# Nanobody variants against an ArsR family regulator

The target was an ArsR family transcriptional regulator from Candidatus Kryptonia.

Target sequence: MPKLKVSKVAKALSDETRCKIFELIARSKEISCKEITEKIGLRQPTISHHLKTLQESGLVNVRKEGQFHYFSVNKEVVENFANYLLKFTN

Starting nanobody, numbered sequentially along the chain: QVQLVESGGGLVQAGGSLRLSCGASGTTISDYVMGWYRQASGKQRELVASITSVRFTRYADSVKGRFTISRDNAKNTVYLQMNSLKPEDTAVYYCKAFNVEDGEFVPYWGQGTQVTVSS

The two are predicted to dock like this:
């Protein structure tokens, strides 16, 4: 598994629109870029840029099936990021 | 240097139970997310269970209600209690420790222990 930076995960969630996209993906088992575009209501190049940022942070995974890209939450990254923050509450 | 050593694997009849242990050395695991993963022959490694430093747990759907992950931070050890074992549970089981070091997520893996469930 490639090394992921905590700062990249945090930065991926610093944009309100990107948080909404992440939450939509999290409520779905898998969701396509087309469906995200339809539900969020922004132009596809804008959605694609946000999705790339989420993917590069490690927060989402992409599965390619032919021409279609499907996104899902990387639960391991979410769990470890949450755990990182929680350890400072002790 | 962090080392994880799994134990408790073996051959067991379907319906039986096993308890896996993962002892850690070279670090204190109290701040780590600890997990058990398994890999059956010819398949990808998959999550079985994880437990956070505050004991929030997560399980694969296939093991819910049958397996329990726990941690004993005083003994620097994590456990997997496996009940109602099925032939489908046959795999090499790996312990994983996951934390943040110098701003990066860093995983550590054990060498694995074989679990074989006969029908």
């Amino acid at each position: 598994m490639p090394k992921l930076k905590v700062s990249k995960v945090a930065k991926a969630l610093s944009d309100e629109t990107r948080c909404k996209i992440f939450e939509l993906i999290a409520r779905s088992k898998e969701i396509s870029c087309k469906e995200i575009t339809e539900k969020i209501g922004l132009r596809q190049p804008t959605i694609s840029h946000h999705l790339k940022t989420l993917q590069e942070s490690g927060l989402v995974n992409v599965r390619k099936e032919g021409q279609f890209h499907y996104f899902s939450v990387n639960k391991e990254v979410v769990e470890n990021f949450a755990n990182y923050l929680l350890k400072f509450t002790n | 240097q962090v080392q994880l050593v799994e134990s408790g694997g073996g051959l067991v009849q379907a319906g039986g139970s096993l308890r896996l242990s993962c002892g850690a050395s070279g670090t204190t695991i109290s701040d780590y997310v600890m997990g058990w993963y398994r890999q059956a022959s010819g398949k990808q490694r998959e999550l079985v269970a994880s437990i956070t430093s505050v004991r929030f747990t997560r399980y694969a759907d296939s093991v819910k209600g049958r397996f329990t992950i726990s941690r004993d931070n005083a003994k620097n050890t994590v456990y997997l209690q496996m009940n109602s074992l099925k032939p489908e549970d046959t795999a090499v089981y790996y312990c994983k420790a996951f934390n943040v070091e110098d701003g990066e997520f860093v995983p550590y893996w054990g060498q694995g222990t074989q679990v074989t469930v006969s029908s």

All structures and mutation effects described here came from computational prediction, not measurement.

## The CDR3 edge and CDR2

The first variant, E104Y, replaced a CDR3 glutamate that rested against target K3. The complex was predicted to be more tightly bound, and this variant became the incumbent. The tyrosine contacted target K5 as well as K3, probably because a broad ring can lie along the aliphatic stems of lysines.

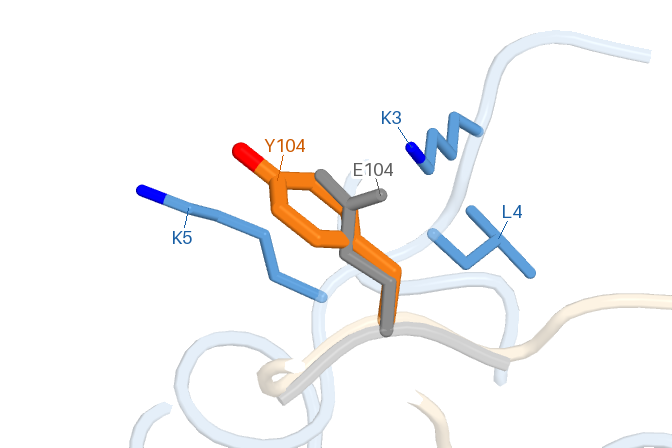
E104Y near target K3, L4 and K5, with the old side chain gray, the new one orange and target residues blue. These views use one predicted model apiece and draw its polar contacts as dashes; the description keeps to bonds found in a majority of the models.

S53T/F56N altered CDR2, where S53 hydrogen-bonded to target N83 and F56 had no consistent contact. Predicted affinity declined from the incumbent's. T53 only grazed target K87, and N56 target L86. The hydrogen bonds to target N83 from binder positions 53 and 31 disappeared, which may explain the decline.

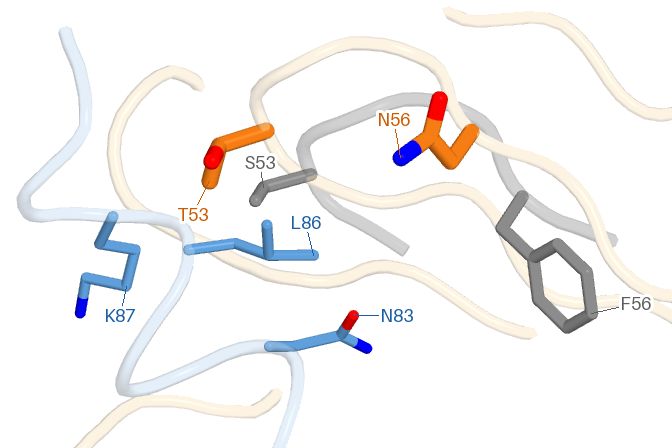
S53T/F56N near target N83, L86 and K87.

T52F/F56N/P107S replaced T52, which lay against target E79, along with F56 and CDR3 residue P107, neither in regular contact. The modelled binder outbound the incumbent, and all three mutations were kept. The pose shifted: F52 leaned on target K87, N56 hydrogen-bonded to the backbone of target L86, and S107 brushed target E76 and N80. Binder D31 also formed a salt bridge with target K87. A better fit near the target's C-terminus seemed likely, but no mutation could be credited alone.

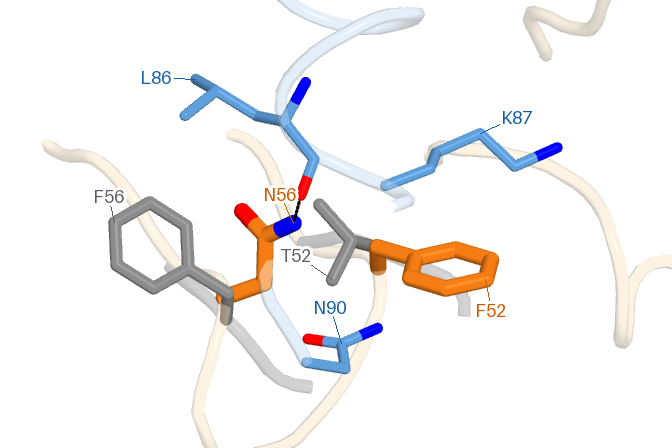
T52F/F56N near target L86, K87 and N90, with the old binder laid onto the new pose.

S53T/R55G changed S53, now hydrogen-bonded to target N90, and R55, which skimmed the same residue. This binder was predicted to bind more weakly. T53 only brushed target K87, G55 made no lasting contact, and binder N56 lost its bond to the target L86 backbone. The lost hydrogen bonds may have outweighed new packing by binder F52 and R58.

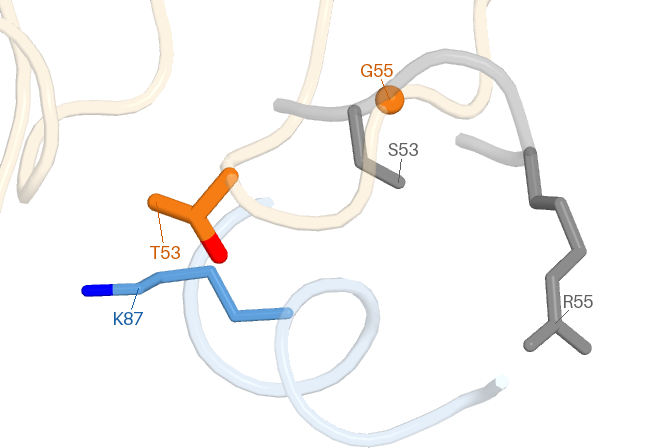
S53T/R55G near target K87, with the old binder laid onto the new pose.

F52T/R55G/Y104D replaced F52 at target K87, R55 beside target N90, and Y104 along target K3, L4 and K5. The modelled complex seemed far more loosely bound. T52 still met target K87, G55 stayed out of contact, and D104 formed a salt bridge with target K5 but left L4. The charge pair apparently could not make up for the combined changes, which removed both aromatic rings.

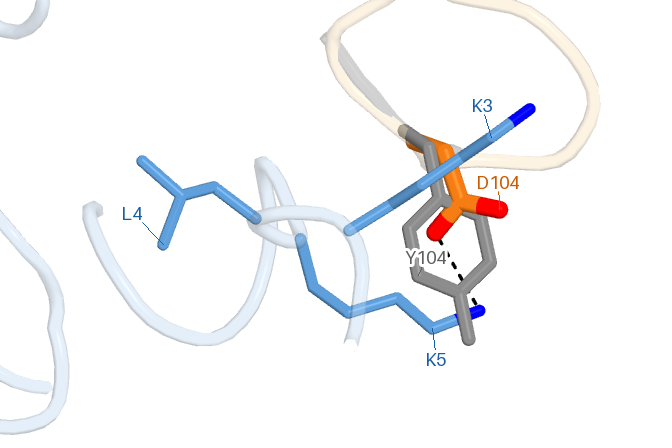
Y104D near target K3, L4 and K5.

## The C-terminal helix and adjoining hydrophobic patch

V33Y/N99Y changed V33 in CDR1, which touched target N83 and K87, and N99 in CDR3, which hydrogen-bonded to that lysine. Predicted affinity fell sharply. Y33 touched only target N83, Y99 found no stable partner, and binder D31 lost its bonds to target K87. The bulky rings may have disrupted the polar network around the lysine.

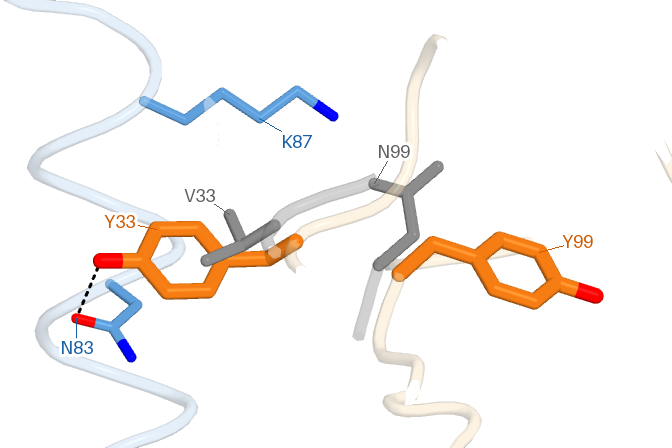
V33Y/N99Y near target N83 and K87.

S50D/F98Y changed S50 in CDR2, marginally in contact with target N83, and F98 in CDR3, which sat against target N80, N83 and Y84. The binder was predicted to underperform the incumbent badly. It could not be placed reliably on the target, so no contacts were available to explain the result.

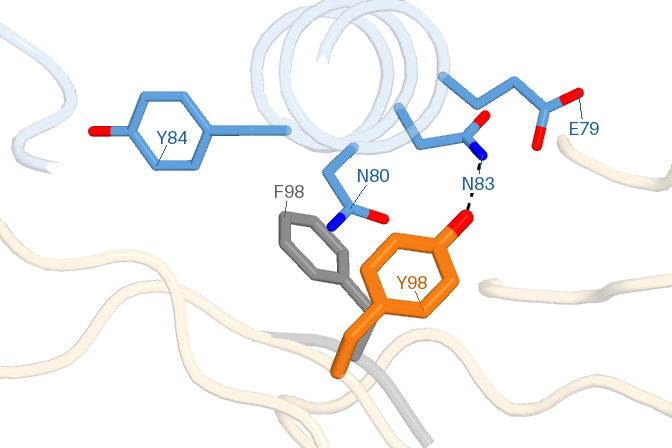
F98Y near target E79, N80, N83 and Y84.

K96E/F98Y paired the same F98 mutation with charge reversal at CDR3 residue K96, which formed a salt bridge with target E76 and a hydrogen bond with target N80. Computed binding was much weaker. E96 had no steady partner, while Y98 hydrogen-bonded to the target N80 backbone but left N83 and Y84. Repulsion from target E76 and poorer ring packing could both have contributed.

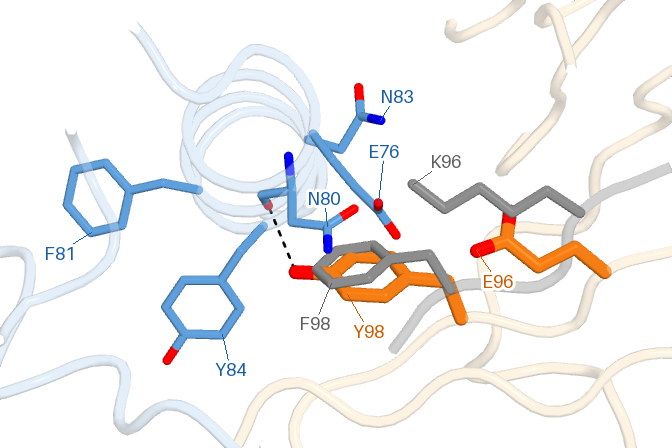
K96E/F98Y near target E76, N80, F81, N83 and Y84.

F105I replaced a CDR3 ring that nestled against target V6, V9, N80 and F81, at a position whose backbone hydrogen-bonded to that of target L4. The predicted complex was far looser. Isoleucine kept the backbone bond but no longer reached target V9 or F81. Hydrophobicity alone therefore seemed insufficient without the ring's size and shape.

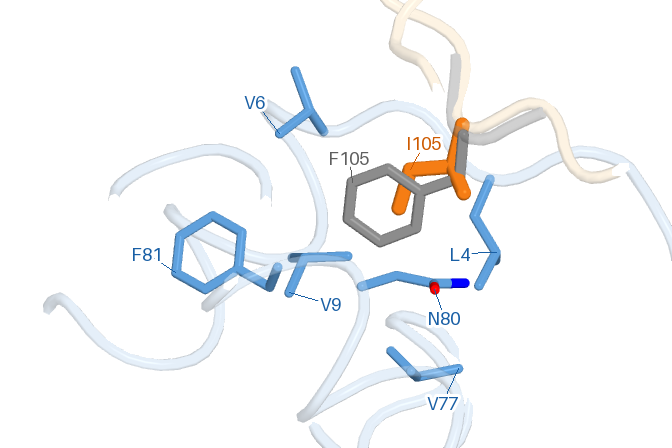
F105I near target L4, V6, V9, V77, N80 and F81.

## The two ends of the target chain

V54R/R55G changed V54 in CDR2, which had no persistent contact, and R55, which grazed target N90. Predicted affinity improved, and this variant became the incumbent. R54 lay against target N90, while G55 remained out of contact. Binder N56 moved its hydrogen bond to target N90, and binder F52 gained contact with target L86. The long arginine and flexible glycine may together have helped the loop settle around the chain end.

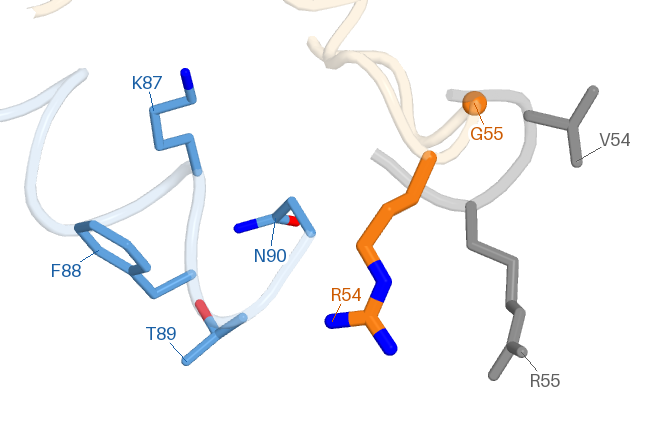
V54R/R55G near target K87, F88, T89 and N90, with the old binder laid onto the new pose.

F52T/N56T/Y104E replaced F52, now spanning target L86, K87 and N90, N56 at target N90, and Y104 along target K3 to K5. The modelled binder fell far short of the incumbent. T52 touched only target L86, and T56 kept the hydrogen bond without the packing. E104 retained tyrosine's partners and added a salt bridge to target K5. Thinner packing by CDR2 was a plausible cause, though it was not isolated.

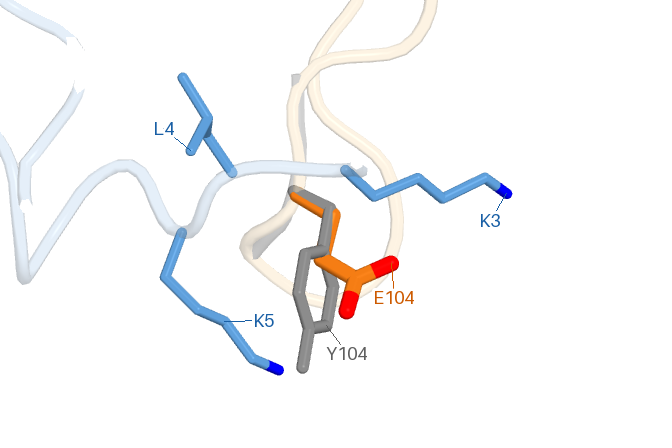
Y104E near target K3, L4 and K5.

F105V again replaced the ring lying against target V6, V9, N80 and F81. Binding was predicted to be much weaker. Valine preserved the backbone bond and touched target L4 and N80, but missed V6, V9 and F81. Like isoleucine, it was probably too short to fill the site.

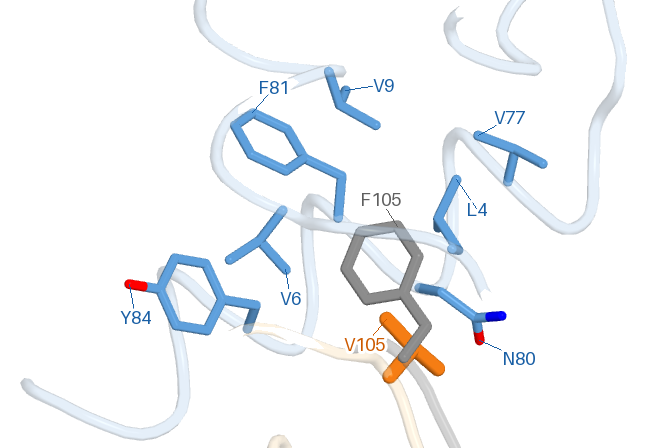
F105V near target L4, V6, V9, V77, N80, F81 and Y84.

F105E put an acid in place of the same ring at the hydrophobic patch. The modelled complex seemed far less tightly bound. E105 hydrogen-bonded to target N80 and the L4 backbone, but left the patch and approached the like charge of target E76. Lost hydrophobic packing was again the likely cause, perhaps compounded by repulsion.

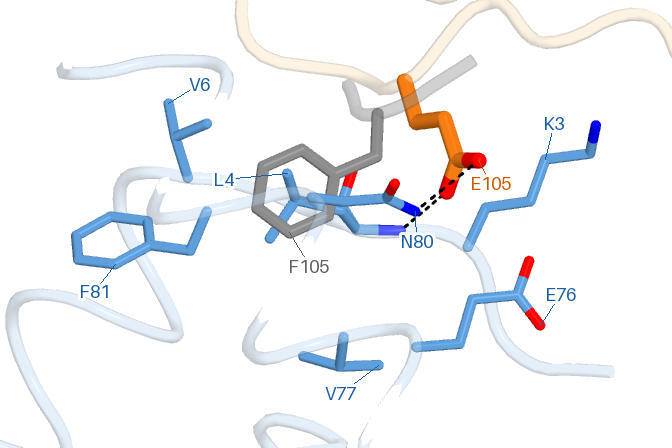
F105E near target K3, L4, V6, E76, V77, N80 and F81.

F52V/Y104D replaced the rings covering target L86, K87 and N90 and target K3 to K5, respectively. Predicted affinity dropped steeply. V52 reached only target K87, and binder N56 lost hold of target N90. D104 formed a salt bridge with target K5 but left L4. Reduced coverage at either site, or both, could have been responsible.

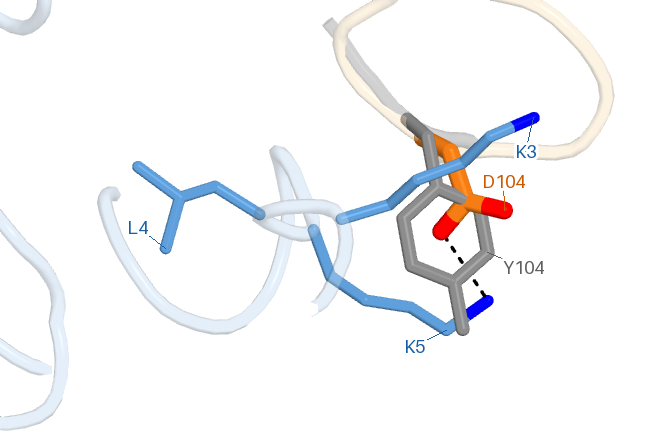
Y104D near target K3, L4 and K5.

## Polar contacts and the CDR3 turn

K96Q removed the charge from the lysine that bonded to target E76 and N80. The binder was predicted to trail the incumbent by a wide margin. Q96 merely brushed target N80, and binder S107 lost its hydrogen bond to that residue. This single mutation suggested that a positive charge opposite target E76 was important.

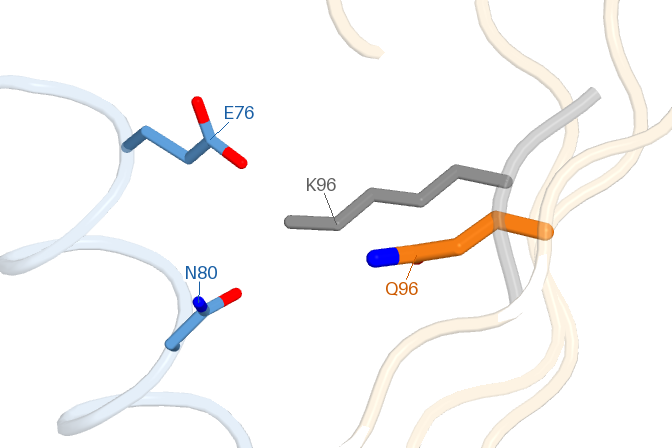
K96Q near target E76 and N80.

F52T/R54V/Y104E changed F52 over target L86, K87 and N90, R54 against target N90, and Y104 along target K3 to K5. Computed binding was far weaker. T52 made only glancing contacts, although V54 touched target K87 and N90 and E104 formed a salt bridge with target K5. Loss of the rings was again a plausible explanation, with the effect of R54V unresolved.

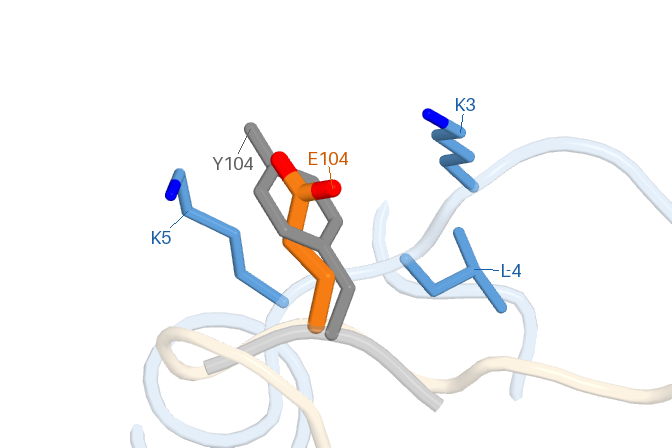
Y104E near target K3, L4 and K5.

N99D added a charge to the asparagine that hydrogen-bonded to target K87. The predicted complex seemed about as tightly bound, and the incumbent was retained. D99 formed a salt bridge with target K87 while binder D31 lost its own, so one charge pair may simply have replaced another.

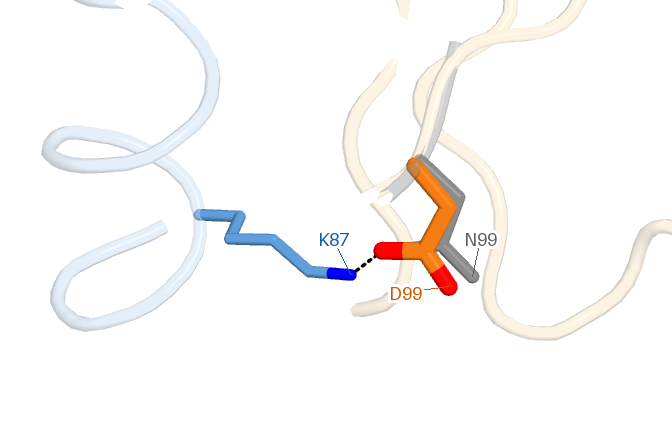
N99D near target K87.

S53T was next tested alone, at a serine that no longer had a consistent target contact. Predicted affinity showed little departure from the incumbent's, and the mutation was not kept. T53 hydrogen-bonded to the target K87 backbone, while binder D31 lost its salt bridge. With no serine contact to lose, the position appeared tolerant in this background.

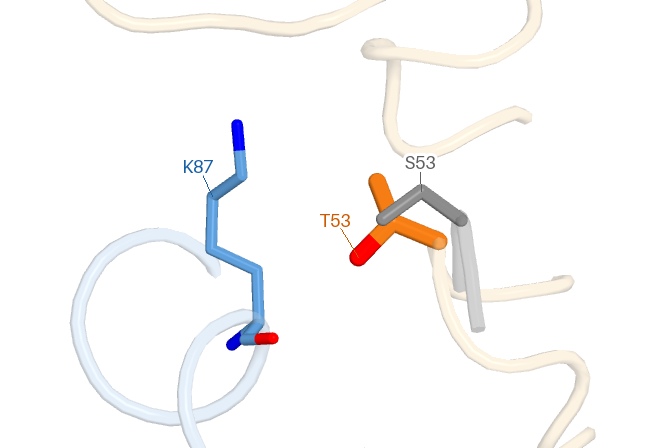
S53T near target K87.

F98R/V100P/G103L changed three CDR3 residues. F98 sat against target N80, N83 and Y84, V100 touched target V6 and Y84, and G103 shared a backbone hydrogen bond with target V6. The binder was predicted to perform far below the incumbent. No dependable binding arrangement emerged, leaving the cause uncertain, although adding proline and removing glycine could have distorted the loop.

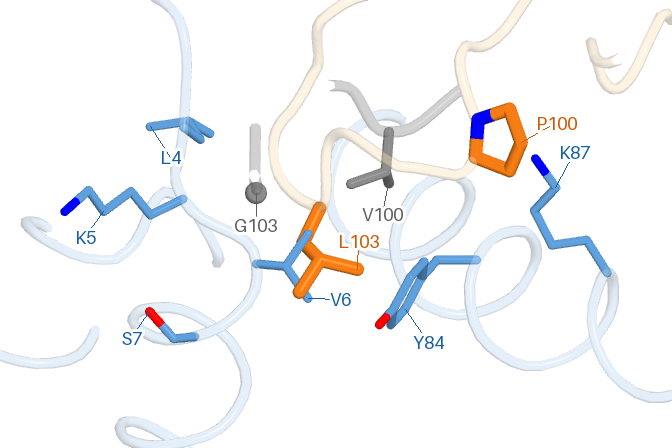
V100P/G103L near target L4, K5, V6, S7, Y84 and K87, with the variant laid onto the earlier design's pose.

## The interface as a whole

The best design carried T52F/V54R/R55G/F56N/E104Y/P107S. It was predicted to bind far better than the starting nanobody, with a confidently modelled interface.

Final sequence: QVQLVESGGGLVQAGGSLRLSCGASGTTISDYVMGWYRQASGKQRELVASIFSRGNTRYADSVKGRFTISRDNAKNTVYLQMNSLKPEDTAVYYCKAFNVEDGYFVSYWGQGTQVTVSS

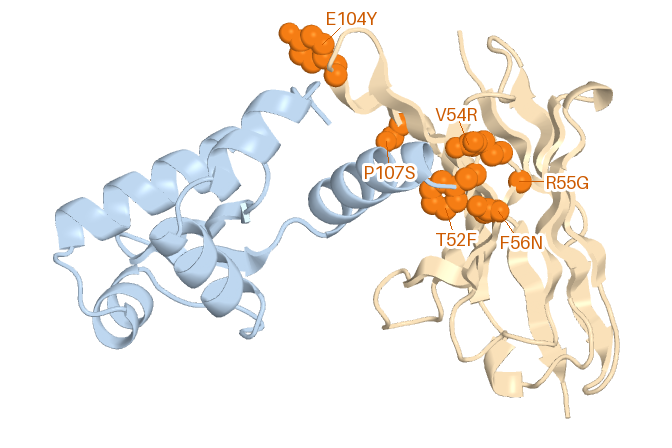
The final complex, with the target pale blue, the binder pale orange and side chains that differ from the start as orange spheres.

The predictions favored a CDR3 that paired its backbone with target L4 and V6 through binder G103 and F105. The clearest side-chain preferences were phenylalanine at binder position 105, reaching target V6, V9 and F81, and lysine at 96, opposite target E76. Tyrosine at 104 was favored over glutamate along target K3 to K5. Binder F98 and V100 covered target Y84, though neither was varied alone.

At the target's C-terminus, the favored combination placed binder F52 across target L86, K87 and N90, with binder R54 and N56 at N90 and glycine at 55. These residues were introduced in groups, so their individual contributions remained uncertain. Target K87 accepted either asparagine or aspartate at binder position 99. Its salt bridge with binder D31 seemed dispensable, since variants without it could match the incumbent.

The predictions argued against smaller or acidic side chains at binder position 105 and against removing the positive charge at 96. They also disfavored combinations that put tyrosines at 33 and 99, altered F98, or exchanged the rings at 52 and 104 for smaller residues, even when a new salt bridge formed.